A tyrosine at the end of a helix, beside a histidine and just ahead of a glycine-phenylalanine loop, marks this site on TsaE, a tRNA threonylcarbamoyladenosine biosynthesis protein. The binder is an antibody Fv. All structures and effects here are model predictions, untested by experiment.

Target: MKIVADAQGLGSVIEKILERFPKEGIILLQGDLASGKTTLVKAFVKALGIEEGATSPTFMVQQCYGDRVCHYDIYNEGTKKFVESGLLEELERPGYHFIEWADEDLKEILEHYGFDYLTIEIVPKEGKREYRLHYEA

Starting Fv: VH: EVQLVQSGAEVKKPGASVKVSCKASGYTFKKFHIHWVRQAPGQGLEWIGGIILIIDAQIYRRKFQGRVTMTADTSTSTVYMELSSLRSEDTAVYYCARFERVKLDYWGQGTLVTVSS VL: DVQVTQSPSSLSASVGDRVTITCRSSQSLRVREGIYGLSWYLHKPGKAPQLLIYEASNRFSGVPDRFSGSGSGTDFTLTISSLQPEDFATYYCMQARFGSATFGQGTKVEIK

Numbering runs sequentially along each chain, and residues without a chain label are the target's. Initially, the heavy chain covers that tyrosine, Tyr113, along with His112, Ile109 and Val83, while the light chain meets Gly114 to Asp116 and the helix bearing Leu88, Glu89 and Glu92.

## Design 1

With tryptophan in place of heavy-chain Phe99 and histidine in place of light-chain Arg97, predicted affinity is essentially unchanged. The larger ring still rests on Tyr113, which gains a hydrogen bond from heavy-chain His33, and the salt bridge to Glu92 becomes a hydrogen bond. These exchanges may balance, and the start remains the running best.

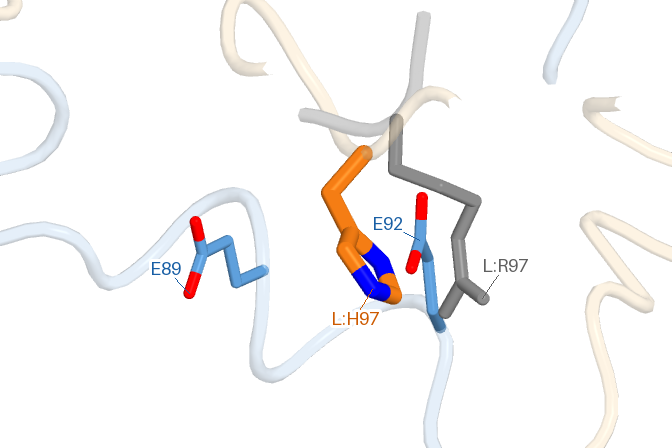
Histidine (orange) in place of light-chain Arg97 (gray), with target Glu89 and Glu92 (blue). Dashes in these pictures mark polar contacts in a single prediction; the description keeps to bonds found in a majority of the models.

## Design 2

Glycine in place of heavy-chain His33, with serine in place of light-chain Arg32, is predicted to diminish binding. The histidine lay against His112 and Tyr113, and the arginine touched Asp116 and hydrogen-bonded to the Gly114 backbone. The mutant cannot be placed reliably on the target, so blaming the loss of those contacts is conjecture.

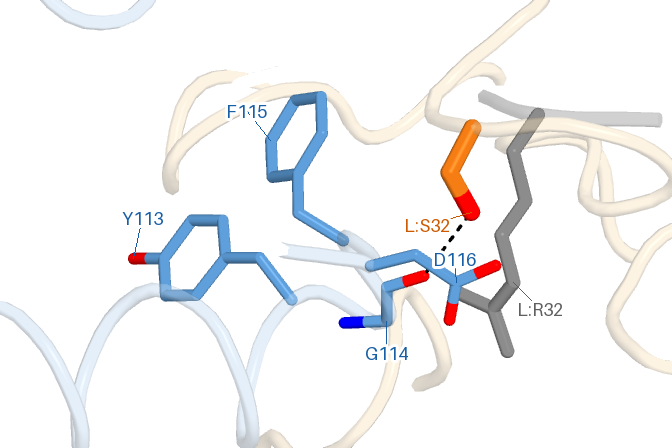
Serine in place of light-chain Arg32, with target Tyr113 through Asp116.

## Design 3

Isoleucine in place of heavy-chain Val102 and glycine in place of light-chain Phe98 make a better predicted binder, now the running best. The isoleucine keeps Tyr113, reaches Gly114 and forms a main-chain hydrogen bond with His112. The glycine gives up the ring's contacts with Leu88, Glu89, Glu92 and Phe115, but its backbone bonds to Glu92. The loops may sit better without that bulk, though either mutation could be responsible.

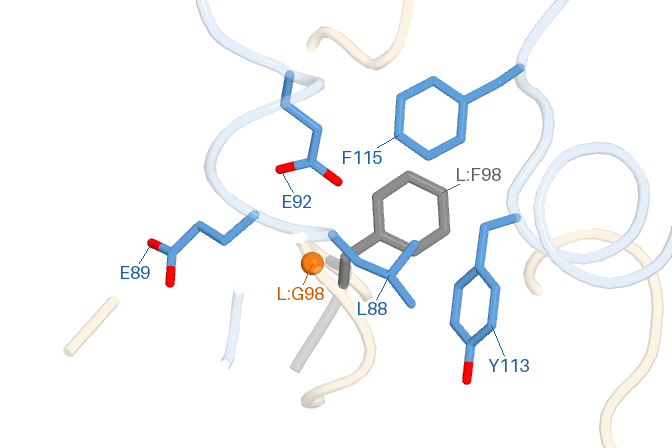
Glycine in place of light-chain Phe98, with target Leu88, Glu89, Glu92 and Phe115.

## Design 4

Glutamine in place of light-chain Arg30 and serine in place of light-chain Arg32 leave predicted binding much as it was, and neither is kept. Salt bridges to Glu24 and Asp116 disappear, yet serine preserves the Gly114 hydrogen bond and the contacts with Phe115 and Asp116. Those charge pairs appear dispensable.

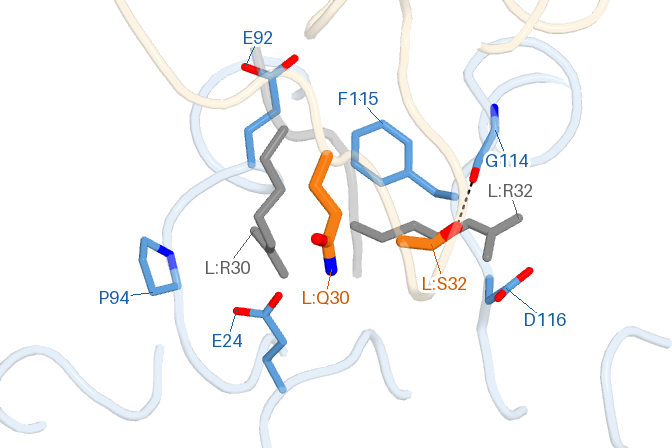
Glutamine and serine in place of light-chain Arg30 and Arg32, with target Glu24, Gly114, Phe115 and Asp116.

## Design 5

With isoleucine in place of light-chain Val31 and valine in place of light-chain Gly99, predicted affinity is much higher, and this becomes the running best. Where glycine only grazed Tyr113, valine nestles against Leu88, Glu89 and Phe115, its backbone bonding to Glu92. A compact branched group plausibly suits this partly nonpolar patch, vacated earlier by the phenylalanine.

The isoleucine keeps Gly114 but loses Phe115. Elsewhere, heavy-chain His33 gains a hydrogen bond to Tyr113 and heavy-chain Arg101 a salt bridge to Glu111, so the benefit may be spread across the interface.

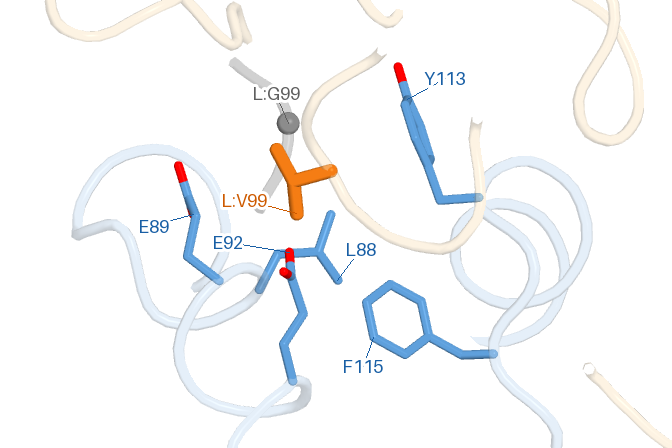
Valine in place of light-chain Gly99, with target Leu88, Glu89, Glu92 and Phe115.

## Design 6

Tryptophan in place of heavy-chain His35 and asparagine in place of light-chain Ile31 give a poorer predicted binder. The histidine both touched and hydrogen-bonded to Tyr113, which tryptophan hardly reaches. Asparagine merely skims the loop where isoleucine lay on Gly114. Either loss of fit could explain the decline.

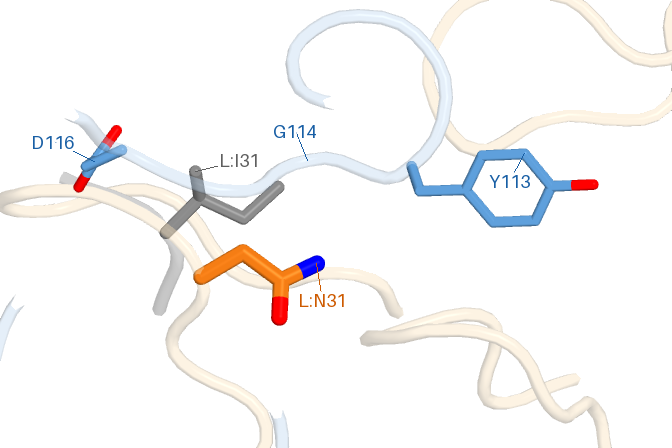
Asparagine in place of light-chain Ile31, with target Tyr113, Gly114 and Asp116.

## Design 7

With glycine in place of both heavy-chain His33 and light-chain Val99, predicted binding is much weaker. The first mutation releases His112 and Tyr113. The second uncovers Leu88, Glu89 and Phe115 and loses the Glu92 hydrogen bond. Glycines may also loosen the loops, and this pair alone cannot apportion the damage.

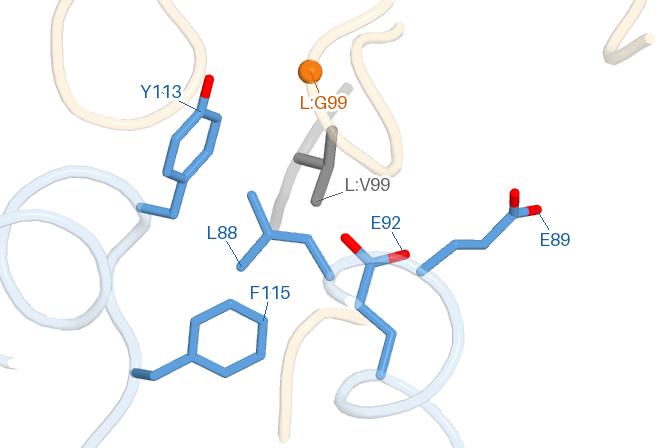
Glycine in place of light-chain Val99, with target Leu88, Glu89, Glu92 and Phe115.

## Design 8

Alanine in place of heavy-chain His33 and valine in place of heavy-chain Ile59 scarcely alter predicted affinity, so the running best stands. Both shorter side chains draw back from Tyr113, and the histidine's hydrogen bond and His112 contact go. Other residues around the tyrosine probably hold it well enough.

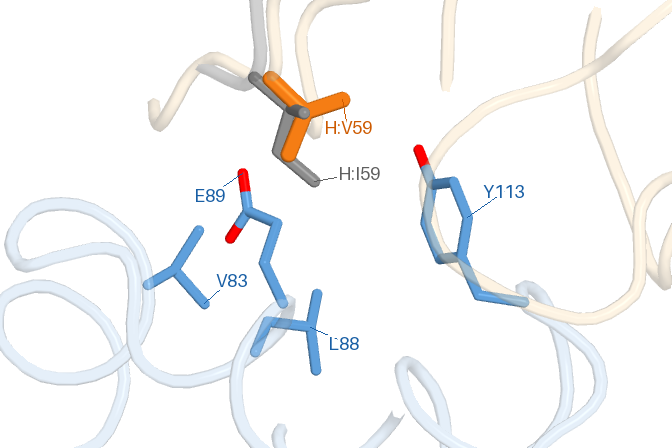
Valine in place of heavy-chain Ile59, with target Val83 and Tyr113.

## Design 9

Methionine in place of heavy-chain Ile59, with arginine in place of heavy-chain Phe99, is predicted to diminish binding sharply. Methionine meets Val83 instead of Tyr113, while arginine retains Tyr113 but loses His112. Heavy-chain Ile54 and Ile55 also let go of Asp105 and Lys80, respectively. Burying a charge where an aromatic ring sat may be costly, although the methionine could contribute too.

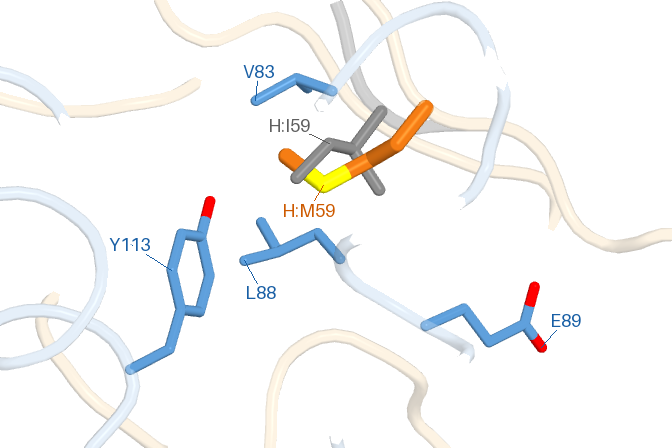
Methionine in place of heavy-chain Ile59, with target Val83 and Tyr113.

## Design 10

Glycine in place of heavy-chain His33 and serine in place of light-chain Arg32 leave predicted binding about level, and are not retained. Glycine abandons His112 and Tyr113, and serine touches Asp116 without the salt bridge. The same pair hurt the starting Fv, so the contacts acquired since may cushion the loss.

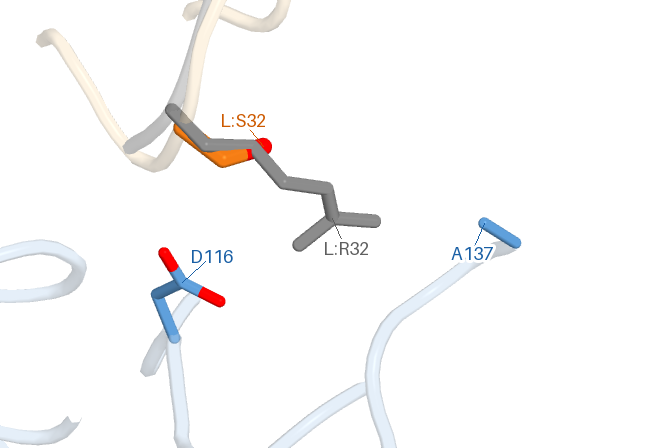
Serine in place of light-chain Arg32, with target Asp116 and Ala137.

## Design 11

Tyrosine in place of heavy-chain Phe32 and glycine in place of heavy-chain His33 yield a comparable predicted binder, leaving the running best unchanged. Neither aromatic ring engages the target steadily, and the histidine's contacts again vanish without evident cost. By inference, the large drop in design 7 owes more to losing light-chain Val99.

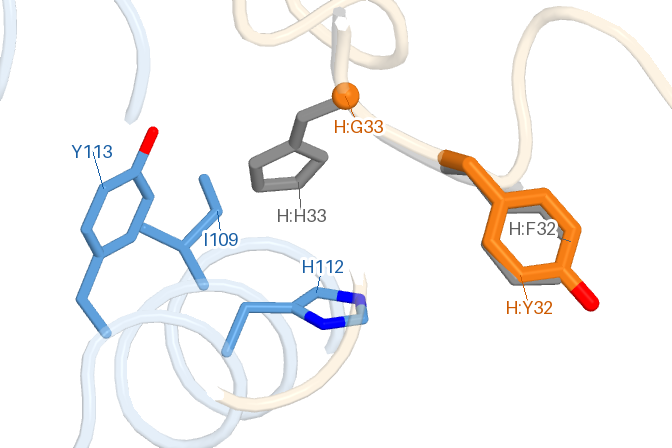
Tyrosine and glycine in place of heavy-chain Phe32 and His33, with target Ile109, His112 and Tyr113.

## Design 12

With threonine in place of heavy-chain Lys31 and leucine in place of heavy-chain Ile54, predicted affinity holds steady, and neither carries forward. Threonine, like lysine, only brushes His112, and leucine takes over the Asp105 contact. Little change is reasonable for a peripheral position paired with a conservative swap.

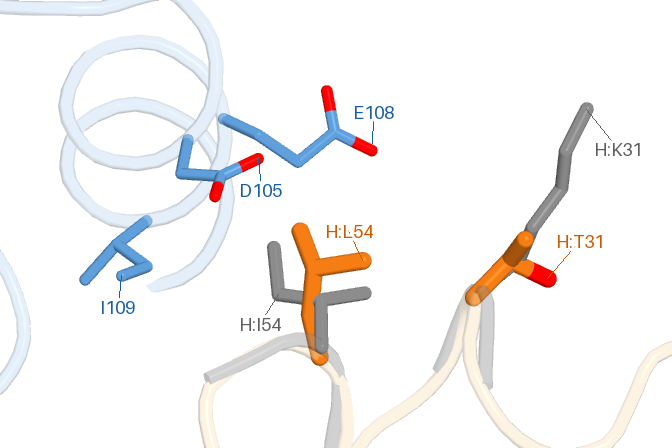
Threonine and leucine in place of heavy-chain Lys31 and Ile54, with target Asp105, Glu108 and Ile109.

## Design 13

Leucine in place of heavy-chain Gln58 and phenylalanine in place of light-chain Arg97 make a far poorer predicted binder. Leucine trades a glancing contact with Val83 for one with Glu84, and phenylalanine settles on Gly114, which arginine only grazed. Heavy-chain Ile55 loses its backbone hydrogen bond to Lys80, but the contacts do not explain so large a fall.

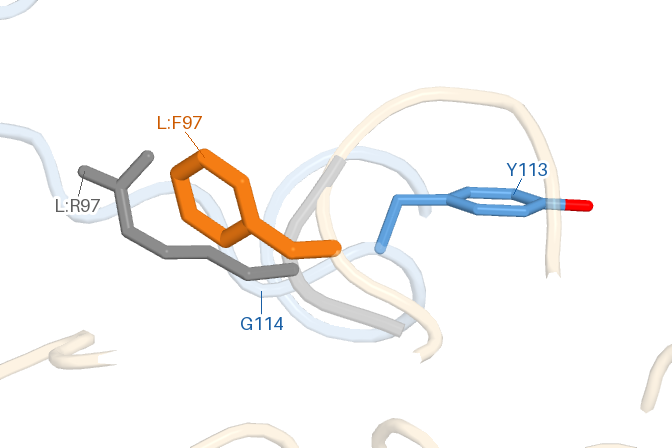
Phenylalanine in place of light-chain Arg97, with target Tyr113 and Gly114.

## Design 14

Serine in place of heavy-chain Asp56 and threonine in place of light-chain Arg97 have little effect on predicted binding and are set aside. The hydrogen bond to Lys80 uses the antibody backbone, so serine maintains it. Threonine, like arginine, stays at the fringe of Tyr113.

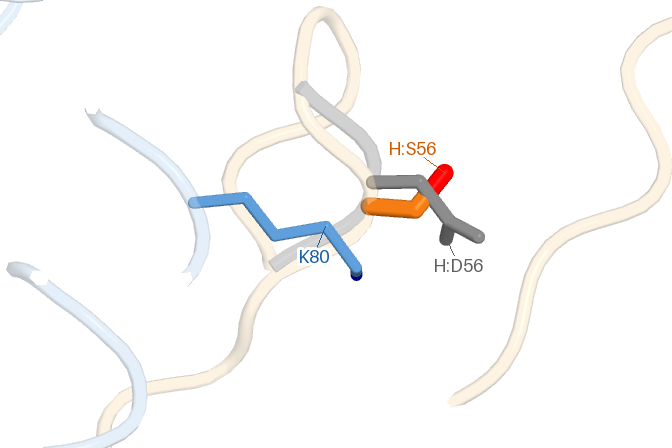
Serine in place of heavy-chain Asp56, with target Lys80.

## Design 15

With tyrosine in place of heavy-chain Asp56 and valine in place of heavy-chain Ile59, predicted affinity is similar, and neither is adopted. The backbone bond to Lys80 survives even a bulky ring, and valine still reaches Tyr113, which probably explains the tolerance.

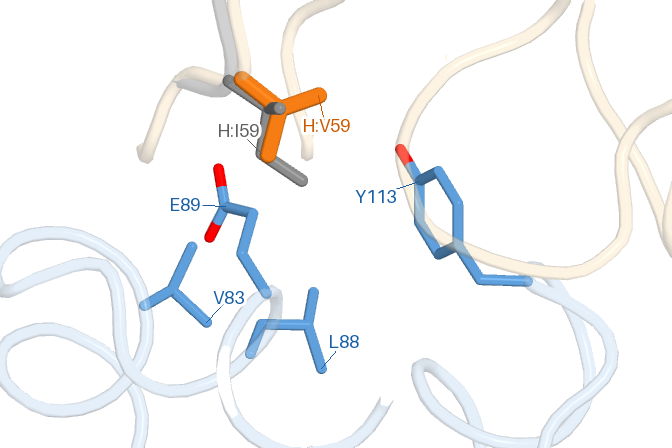
Valine in place of heavy-chain Ile59, with target Val83 and Tyr113.

## The final Fv and its site

Design 5 is the best overall, carrying heavy-chain Ile102 and light-chain Ile31, Gly98 and Val99. Its predicted binding is much stronger than the start's, with moderate confidence in the modelled interface.

Final Fv: VH: EVQLVQSGAEVKKPGASVKVSCKASGYTFKKFHIHWVRQAPGQGLEWIGGIILIIDAQIYRRKFQGRVTMTADTSTSTVYMELSSLRSEDTAVYYCARFERIKLDYWGQGTLVTVSS VL: DVQVTQSPSSLSASVGDRVTITCRSSQSLRIREGIYGLSWYLHKPGKAPQLLIYEASNRFSGVPDRFSGSGSGTDFTLTISSLQPEDFATYYCMQARGVSATFGQGTKVEIK

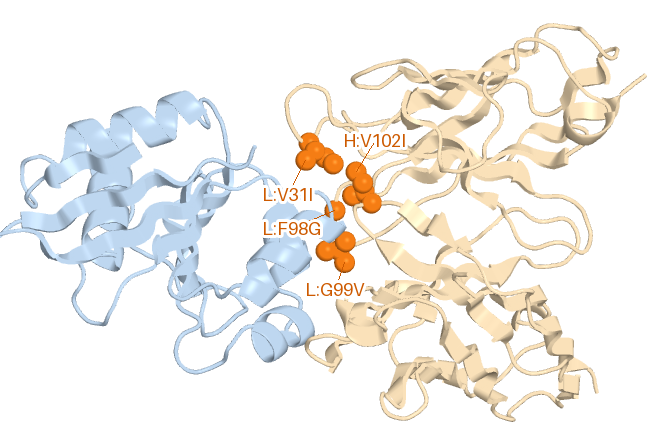
The final complex, with the target pale blue, the Fv pale orange and side chains that differ from the start as orange spheres.

The predictions favor a compact hydrophobic side chain at light-chain 99, covering Leu88 and Phe115, next to glycine at light-chain 98. Around His112, Tyr113 and Gly114, they favor an aromatic ring at heavy-chain 99, a hydrogen-bonding histidine at heavy-chain 35, and branched nonpolar residues at heavy-chain 102 and light-chain 31. Heavy-chain Ile52 and Ile55 supply nonpolar cover for Ile109, though neither is varied. Heavy-chain 33 and 56 and the light-chain Arg32 salt bridge appear forgiving in the final interface.

The changes to avoid are glycine at light-chain 99 and the pairs that lower predicted affinity: heavy-chain Trp35 with light-chain Asn31, heavy-chain Met59 with heavy-chain Arg99, and heavy-chain Leu58 with light-chain Phe97. Because every mutation comes with a partner, each single-position preference remains an inference.